# Nanobody mutants against Salibacterium ribonuclease P protein

The target was the protein component of ribonuclease P from Salibacterium, part of the enzyme that trims the 5′ ends of precursor tRNAs. The site spanned a helix, neighbouring strands and arginine-bearing loops.

Target sequence: MKKAYRIKKNHEFSRIFEKGRSSANRQFVIYVMDNSRNDYYRTGLTVSRKMGNAVTRNRIKRLLREVLRDIDSQIEVGRDYIIIARKPVADMDYAQIKKSLKHVMNVAGVLRKRDNHK

Starting nanobody: QVQLVESGGGLVQAGGSLRLSCAASGITSSILRLGWYRQAPGKERELVAGIPIDVDITYYADSVKGRFTISRDNAKNTVYLQMNSLKPEDTAVYYCAALEYYGTLREYWGQGTQVTVSS

Here is the predicted structure of the unmutated complex.
């Protein structure tokens, strides 16, 4: 799939925090910034410092990347996203994370309405 | 309930410095970020700087990058804005703000503190 569409640099995170709009649920905060010049999307993943130690936070980041791969076709392009996992995510499995991440992305209005597309 | 009280505003000559403080009470795990905004006469309120609670990334408006620094003292529940190399165009009322998620997103604002930069 895509291998270079992750936000890595602090100044890119800072730009999205500055210019983006935020949405949230109990498990996630998402920031969305328009980048309509691109026909792809980018994501930055972070986890709350309250989540736990580095091992726990890295495990959750890995699960989130797998969920994003799973729902990739449903995510609006031309956007930059920051996804912050909040403390309750530490106790969640893949299915629970996927459901909640899709929920917050739907609240943010960034899911394509083609649920029957496989 | 989140309450925010700003202090440290005043009159300063161009090129000078000021340090704003925001004493925050009622901060809970529901707070997502703290920040500073400003509103000059006849202009819309604009973001100056922000600090998300859960991550180690600060952010700034382009017009203040390199001159202003936001910081937080968790022990005192206080957010600071160090403003250096002030310009007349920095003249505005400066507001401390908090973003909370508790069933919905809510914004809390302080009363504001006036900063006036004379040429």
């Amino acid at each position: 799939m895509k291998k270079a569409y992750r936000i890595k640099k602090n100044h890119e995170f800072s730009r999205i925090f500055e210019k983006g709009r935020s949405s949230a649920n109990r498990q996630f905060v998402i920031y969305v910034m328009d980048n309509s010049r691109n026909d792809y999307y980018r994501t930055g993943l972070t986890v709350s410092r309250k989540m736990g130690n580095a091992v726990t936070r890295n495990r959750i980041k890995r699960l989130l990347r797998e969920v994003l791969r799973d729902i990739d076709s449903q995510i609006e392009v031309g956007r930059d996203y920051i996804i912050i996992a909040r403390k309750p995510v530490a106790d969640m499995d893949y299915a629970q994370i996927k459901k909640s991440l899709k929920h917050v992305m739907n609240v943010a209005g960034v899911l394509r309405k083609r649920d029957n597309h496989k | 309930q989140v309450q925010l009280v700003e202090s440290g505003g005043g009159l300063v000559q161009a090129g000078g410095s000021l340090r704003l403080s925001c004493a925050a009470s009622g901060i809970t795990s529901s707070i997502l970020r703290l920040g500073w905004y400003r509103q000059a006469p006849g202009k819309e309120r604009e973001l100056v700087a922000g600090i998300p609670i859960d991550v180690d990334i600060t952010y700034y408006a382009d017009s203040v990058k390199g001159r202003f620094t936001i910081s937080r003292d968790n022990a005192k529940n206080t957010v600071y804005l160090q403003m250096n190399s002030l310009k007349p165009e920095d003249t505005a009322v400066y507001y401390c703000a908090a973003l909370e998620y508790y069933g919905t997103l809510r914004e809390y604002w302080g009363q504001g503190t006036q900063v006036t930069v004379s040429s």

All structures and changes in binding described here came from computation, not measurement. Numbering runs sequentially along each chain, without an antibody numbering scheme.

The starting binder's CDR2 lay against the target's helix at F13, S14, F17 and E18 and reached its S48–R49 loop. CDR1 met target V29, and CDR3 met target A24–R26. Each mutant was built on and compared with the best design so far, called the parent.

## I53F/D54T/D56Y/Y101L

In CDR2, the I53 and D54 backbones hydrogen-bonded to target R49, D54 also bonded to target S48, and D56 formed a salt bridge with R49. In CDR3, Y101 rested on target A24, N25 and R26. The mutations were predicted to weaken binding and were dropped. No reliable pose emerged. Removing acidic groups beside a basic loop may have contributed.

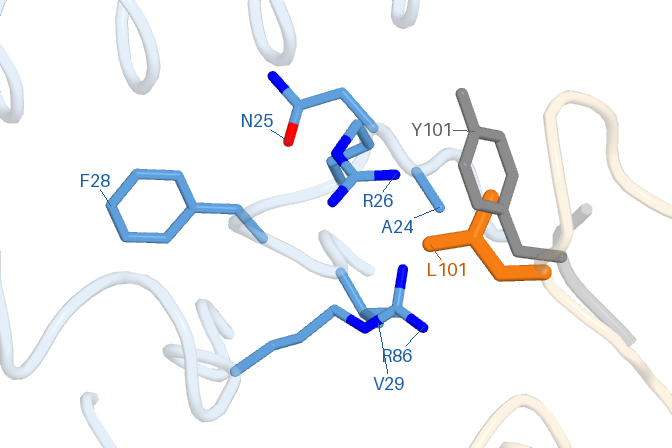
Y101L laid onto the parent's pose near target A24, N25 and R26, with the old side chain gray, the new one orange and target residues blue. These views use one predicted model apiece and draw its polar contacts as dashes; the discussion ignores those that don't recur across predictions.

## S30N/Y101W

Binder S30, in CDR1, only grazed target R86, while Y101 lay along target A24–R26. This pair seemed to hurt predicted binding and was discarded. Its placement was uncertain, so the idea that tryptophan was too bulky remained a guess.

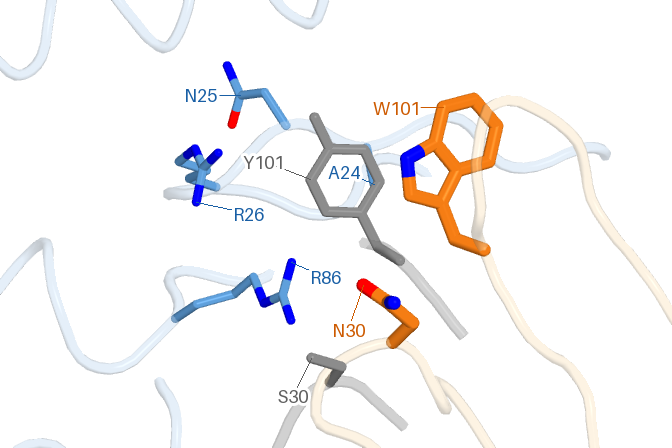
Y101W and S30N with target A24, N25, R26 and R86.

## L32I/L105R

L32 in CDR1 sat against target V29, and L105 in CDR3 brushed target S22–A24. With these mutations, the complex was predicted to form far more readily, and the mutant became the parent.

I32 kept the V29 contact, while R105 had no consistent partner. Elsewhere, binder S29 gained a backbone hydrogen bond to target R86, and binder D54 a salt bridge to it. Binder Y101 left target N25 and R26 and picked up S23. The benefit may have come from this reseating of the loops, though neither mutation was isolated.

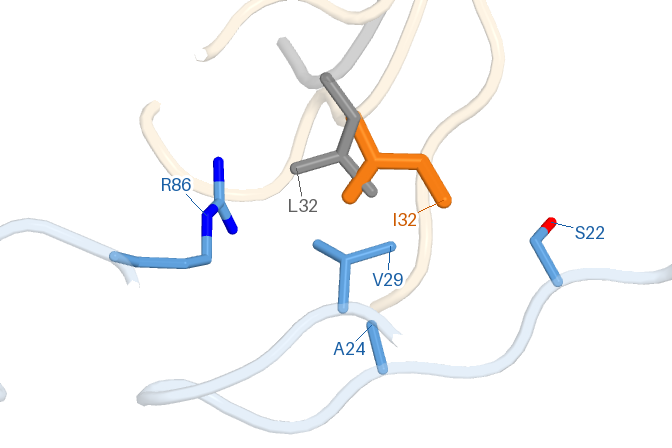
L32I with target S22, A24, V29 and R86.

## I31T/Y59M

Binder I31, in CDR1, hydrogen-bonded to target R86 through its backbone. Y59 in CDR2 covered target S14, F17 and E18. The pair was predicted to weaken binding greatly and was rejected. T31 preserved the backbone bond, but M59 lost S14. A flexible methionine probably covered the helix less well than a flat ring, although I31T may also have cost something.

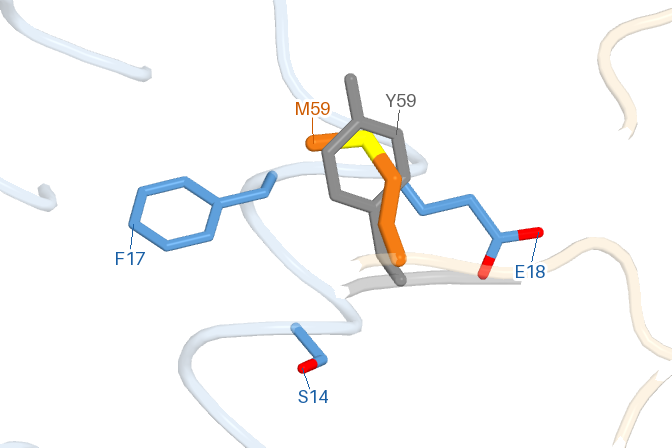
Y59M with target S14, F17 and E18.

## S29T/Y101K

The backbone of binder S29 bonded to target R86, and Y101 now lay on target S23, A24 and V107. Predicted binding suffered badly, so the parent stayed. The mutant could not be placed with confidence. Lysine plausibly suited this largely nonpolar patch poorly, especially on an already basic protein.

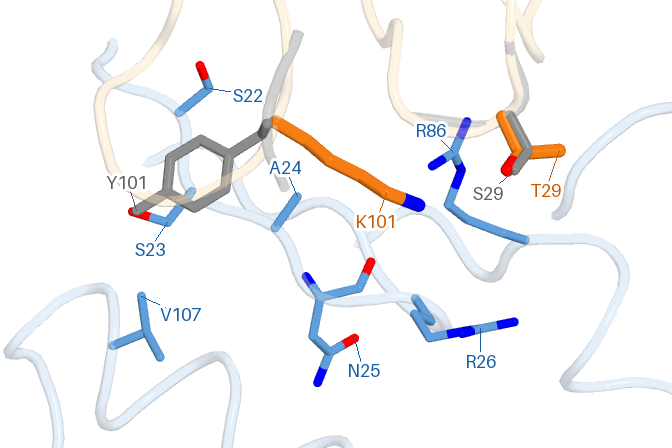
Y101K and S29T laid onto the parent's pose near target S23, A24, R86 and V107.

## I32W/I57F

Binder I32 touched target V29, and I57 in CDR2 leaned on target F13 and F17. After both were enlarged, the complex was predicted to form far less readily, and the mutant was set aside. There was no dependable pose. Tryptophan may have crowded the strand around V29, but the two effects could not be separated.

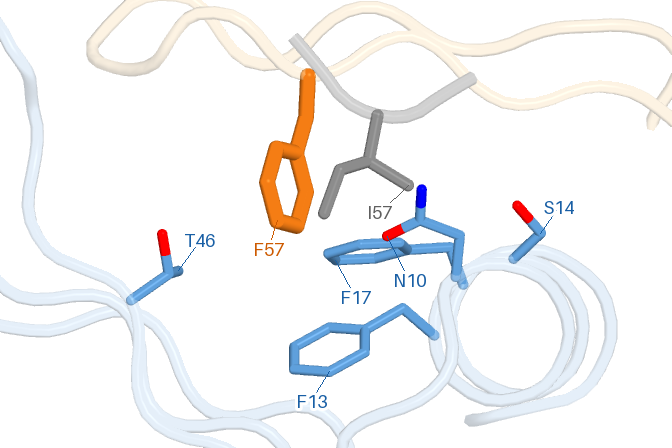
I57F with target N10, F13, S14, F17 and T46.

## D54E/Y101F

Binder D54 contacted target S48, bonded to R49 through the backbone and formed a salt bridge with R86. Binder Y101 covered target S23, A24 and V107. The mutations improved predicted binding and were carried forward.

E54 kept the salt bridge and a backbone bond to R49, hydrogen-bonded to S48 and reached target I84. F101 held the same patch as tyrosine, suggesting that the hydroxyl was dispensable. Binder R105 settled against target R21 despite their like charges. Glutamate's longer reach may have helped in this parent.

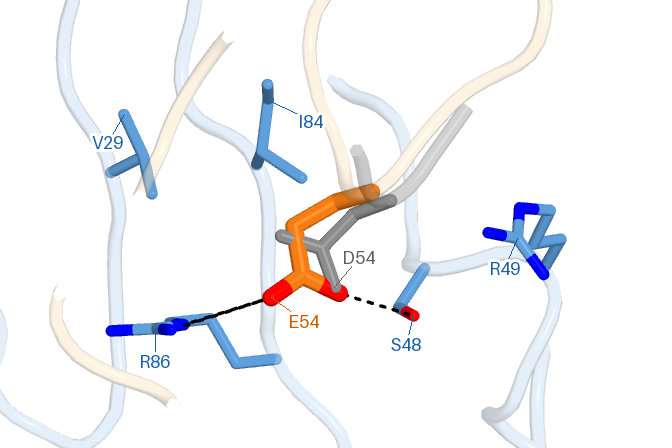
D54E with target S48, R49, I84 and R86.

## S29Q/E54D/V55Y/F101L

Binder S29 and E54 both held target R86, V55 in CDR2 nestled against target F17 and I84, and F101 covered target S23, A24 and V107. The set seemed to hurt predicted binding severely and was not kept. No trustworthy pose was found. Tyrosine may have overfilled the space at 55, and leucine removed the ring at 101.

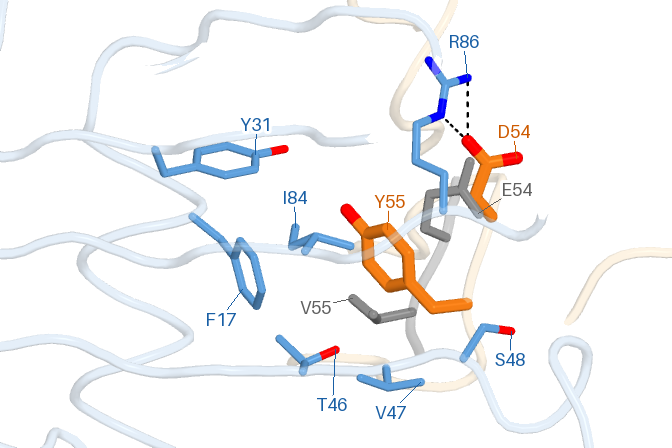
E54D and V55Y with target F17, T46, S48, I84 and R86.

## S29T/V55P/T58E/Y59F

The backbones of binder S29 and T58 bonded to target R86 and S14, respectively. Binder V55 touched target F17 and I84, and Y59 lay along the target's helix. The complex was predicted to form less readily, and the parent was retained.

E58 and F59 preserved the old contacts and P55 added target T46, but T29 only skimmed R86. Binder I53 lost its backbone bond to target R49, while E54 changed its bonding to R49 and lost I84. Proline's rigid backbone may have distorted CDR2.

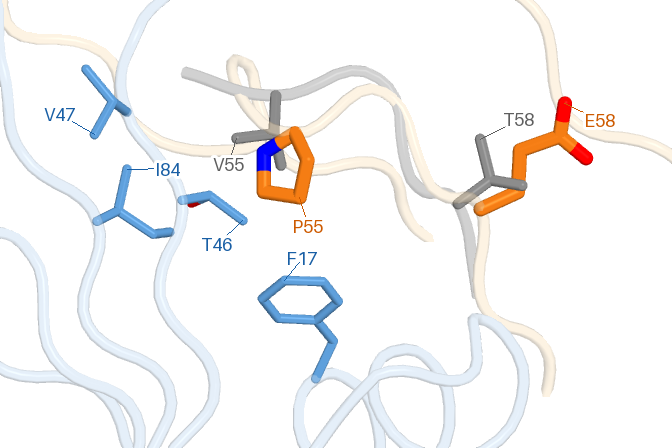
V55P and T58E with target F17, T46, V47 and I84.

## R33Y/P52E

R33 in CDR1 hydrogen-bonded to the backbone of target F17, and P52 in CDR2 pressed on that residue. The pair sharply weakened predicted binding and was dropped.

Y33 made no lasting contact, and E52 lay among target F17, Y31 and I84. Binder I53 lost its bond to target R49, and E54 no longer packed against target S48. Placing a carboxylate in hydrophobic surroundings was a likely cost, as was losing the proline that shaped the loop.

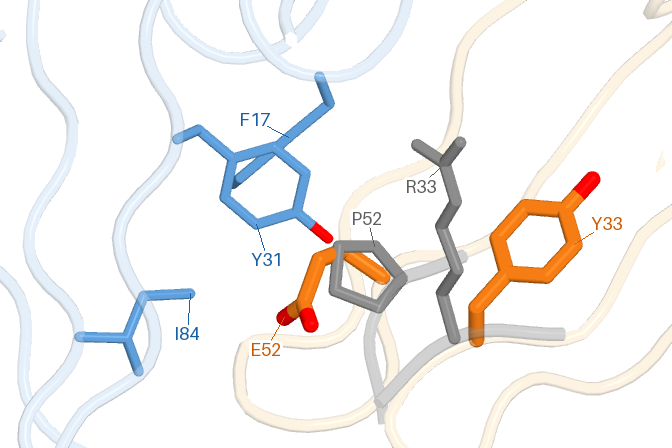
P52E and R33Y with target F17, Y31 and I84.

## I32L/E54Y

Binder I32 touched target V29, while E54 linked target S48, R49, I84 and R86. Modelled binding appeared much poorer, and the mutant was discarded.

L32 touched target A24 and V29. Y54 lay on V29 and R86 and hydrogen-bonded to the latter, but the salt bridge and the links to S48 and R49 were gone. A neutral ring probably could not replace an acid here.

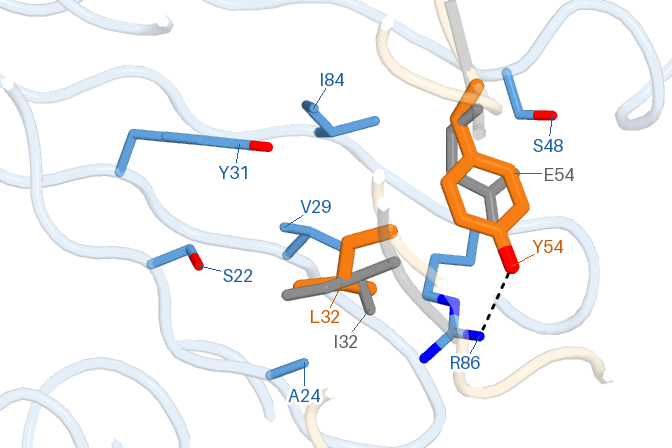
E54Y and I32L with target A24, V29, S48, I84 and R86.

## E54D/R105L

Binder E54 bridged the target's S48–R49 loop and R86. Binder R105 lay against target R21 and bonded to the backbone of S22. On reverting both, the complex was predicted to form far less readily, so the parent stood. The pose was unresolved and the cause unclear, since both residues had been present in the starting design.

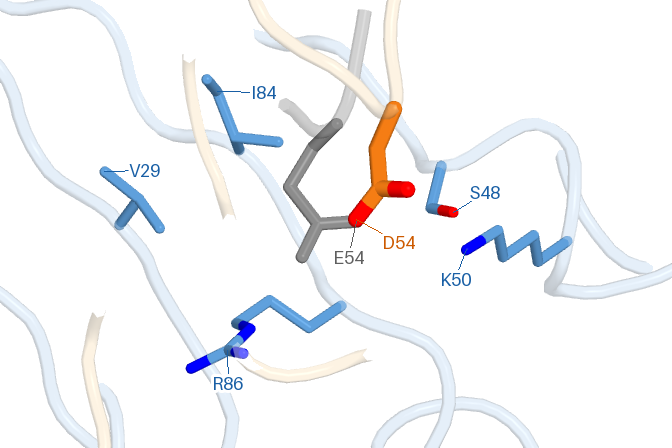
E54D with target V29, S48, I84 and R86.

## P52R/I57S/Y59H/R105K

Binder P52, I57 and Y59 surrounded target F17, with I57 also on F13 and S14, and Y59 on S14 and E18. Binder R105 met target R21 and S22. The combination was predicted to weaken binding drastically and was rejected. It gave no credible pose, probably because polar side chains replaced much of the hydrophobic cover over the helix.

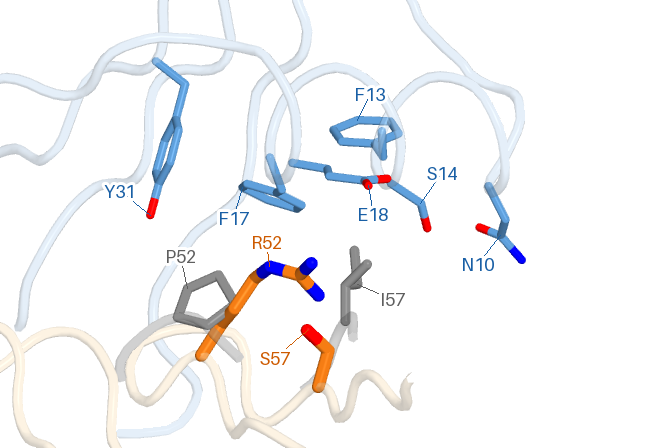
P52R and I57S with target F13, S14, F17 and Y31.

## E54D/V55I/I57F/R105K

Binder E54 held target S48, R49, I84 and R86. Binder V55 touched target F17 and I84, I57 touched F13, S14 and F17, and R105 met R21 and S22. These mutations seemed to help predicted binding, and the mutant became the parent.

D54 kept the R86 salt bridge and a backbone bond to S48. I55 added target T46, F57 added target N10, and K105 only brushed R21 and S22. Binder R33 and T58 lost their hydrogen bonds to the helix, a loss that fuller hydrophobic packing may have outweighed. E54D, I57F and R105K had each appeared in poorer mutants, so their companions evidently mattered.

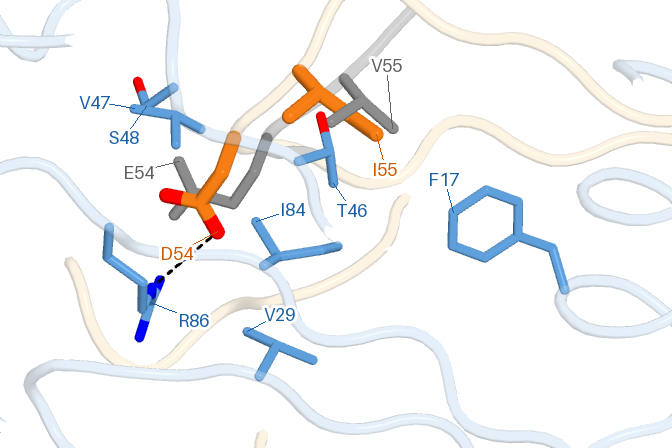
E54D and V55I with target F17, T46, S48, I84 and R86.

## S29D/F101Y

Binder S29 bonded to target R86 through its backbone, and F101 covered target S22–A24 and V107. The complex was predicted to form about as readily, and the parent was kept. D29 retained the backbone bond without gaining a salt bridge, and Y101 held the same patch apart from S22. Either ring appeared acceptable at 101.

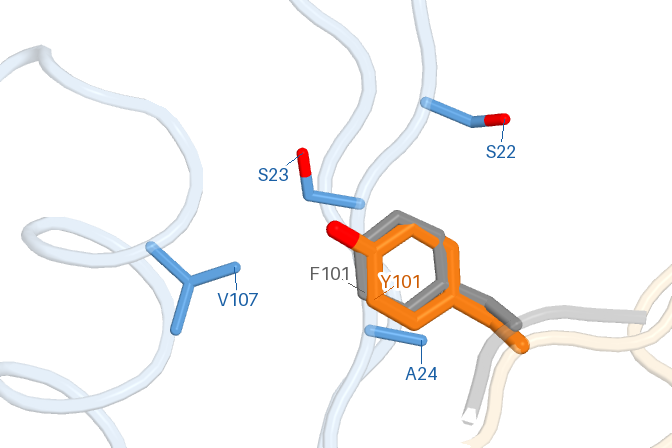
F101Y with target S22, S23, A24 and V107.

## S29Q/Y59G

Binder S29 held target R86 by a backbone bond, and Y59 spanned target S14, F17 and E18. The pair weakened predicted binding substantially and was dropped. Q29 kept its bond, whereas G59 merely grazed S14. New hydrogen bonds from binder R33 to target F17 and from binder I55 to target R49 apparently could not offset the missing ring.

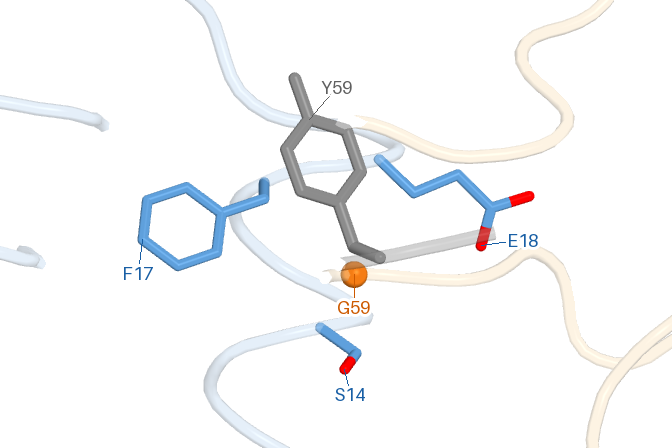
Y59G with target S14, F17 and E18.

## R33P/F101D

Binder R33 lightly touched target F17 and Y31, while F101 lay on target S22–A24 and V107. Predicted binding appeared far worse, and the parent remained. No convincing pose was obtained. Aspartate probably matched the nonpolar patch poorly, and proline may have strained the end of CDR1.

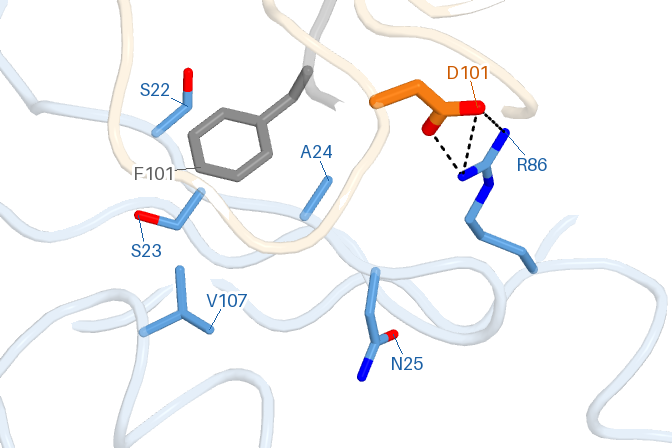
F101D with target S22, S23, A24 and V107.

## The resulting design

The best design carried L32I/V55I/I57F/Y101F/L105K relative to the start. It was predicted to bind far better, with a confidently modelled interface.

Final nanobody: QVQLVESGGGLVQAGGSLRLSCAASGITSSIIRLGWYRQAPGKERELVAGIPIDIDFTYYADSVKGRFTISRDNAKNTVYLQMNSLKPEDTAVYYCAALEFYGTKREYWGQGTQVTVSS

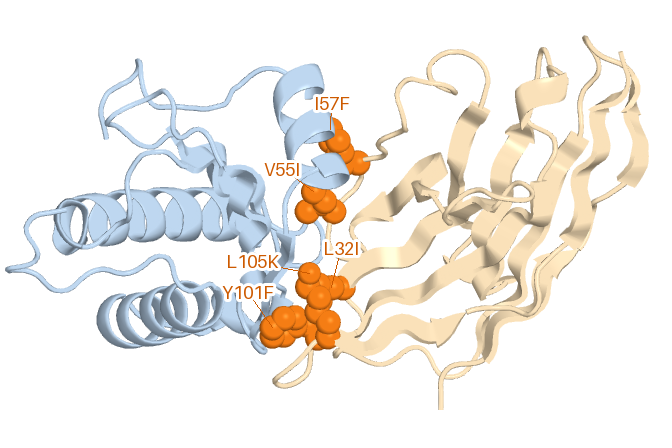
The whole final complex, with the target pale blue, the binder pale orange and side chains that differ from the start as orange spheres.

## What the target wants

The predictions favored hydrophobic cover around target F17. Binder P52 and I55 supplied compact side chains, with I55 reaching target T46 and I84, while F57 and Y59 laid rings along the helix. Mutants that put a charge at 52, tyrosine or proline at 55, or methionine or glycine at 59 fared worse.

At target R86, they favored an acid at binder 54, aspartate or glutamate depending on context, plus a backbone hydrogen bond from binder 29. They also favored phenylalanine or tyrosine at binder 101, over target S23, A24 and V107, and a medium aliphatic residue at binder 32, against target V29. Arginine or lysine at binder 105 accompanied every improvement, though the contacts did not explain why.

Other choices to avoid were tryptophan at binder 32, tyrosine at 54, and leucine, tryptophan or a charge at 101. Because every mutant combined mutations, these preferences remain inferences about predicted binding.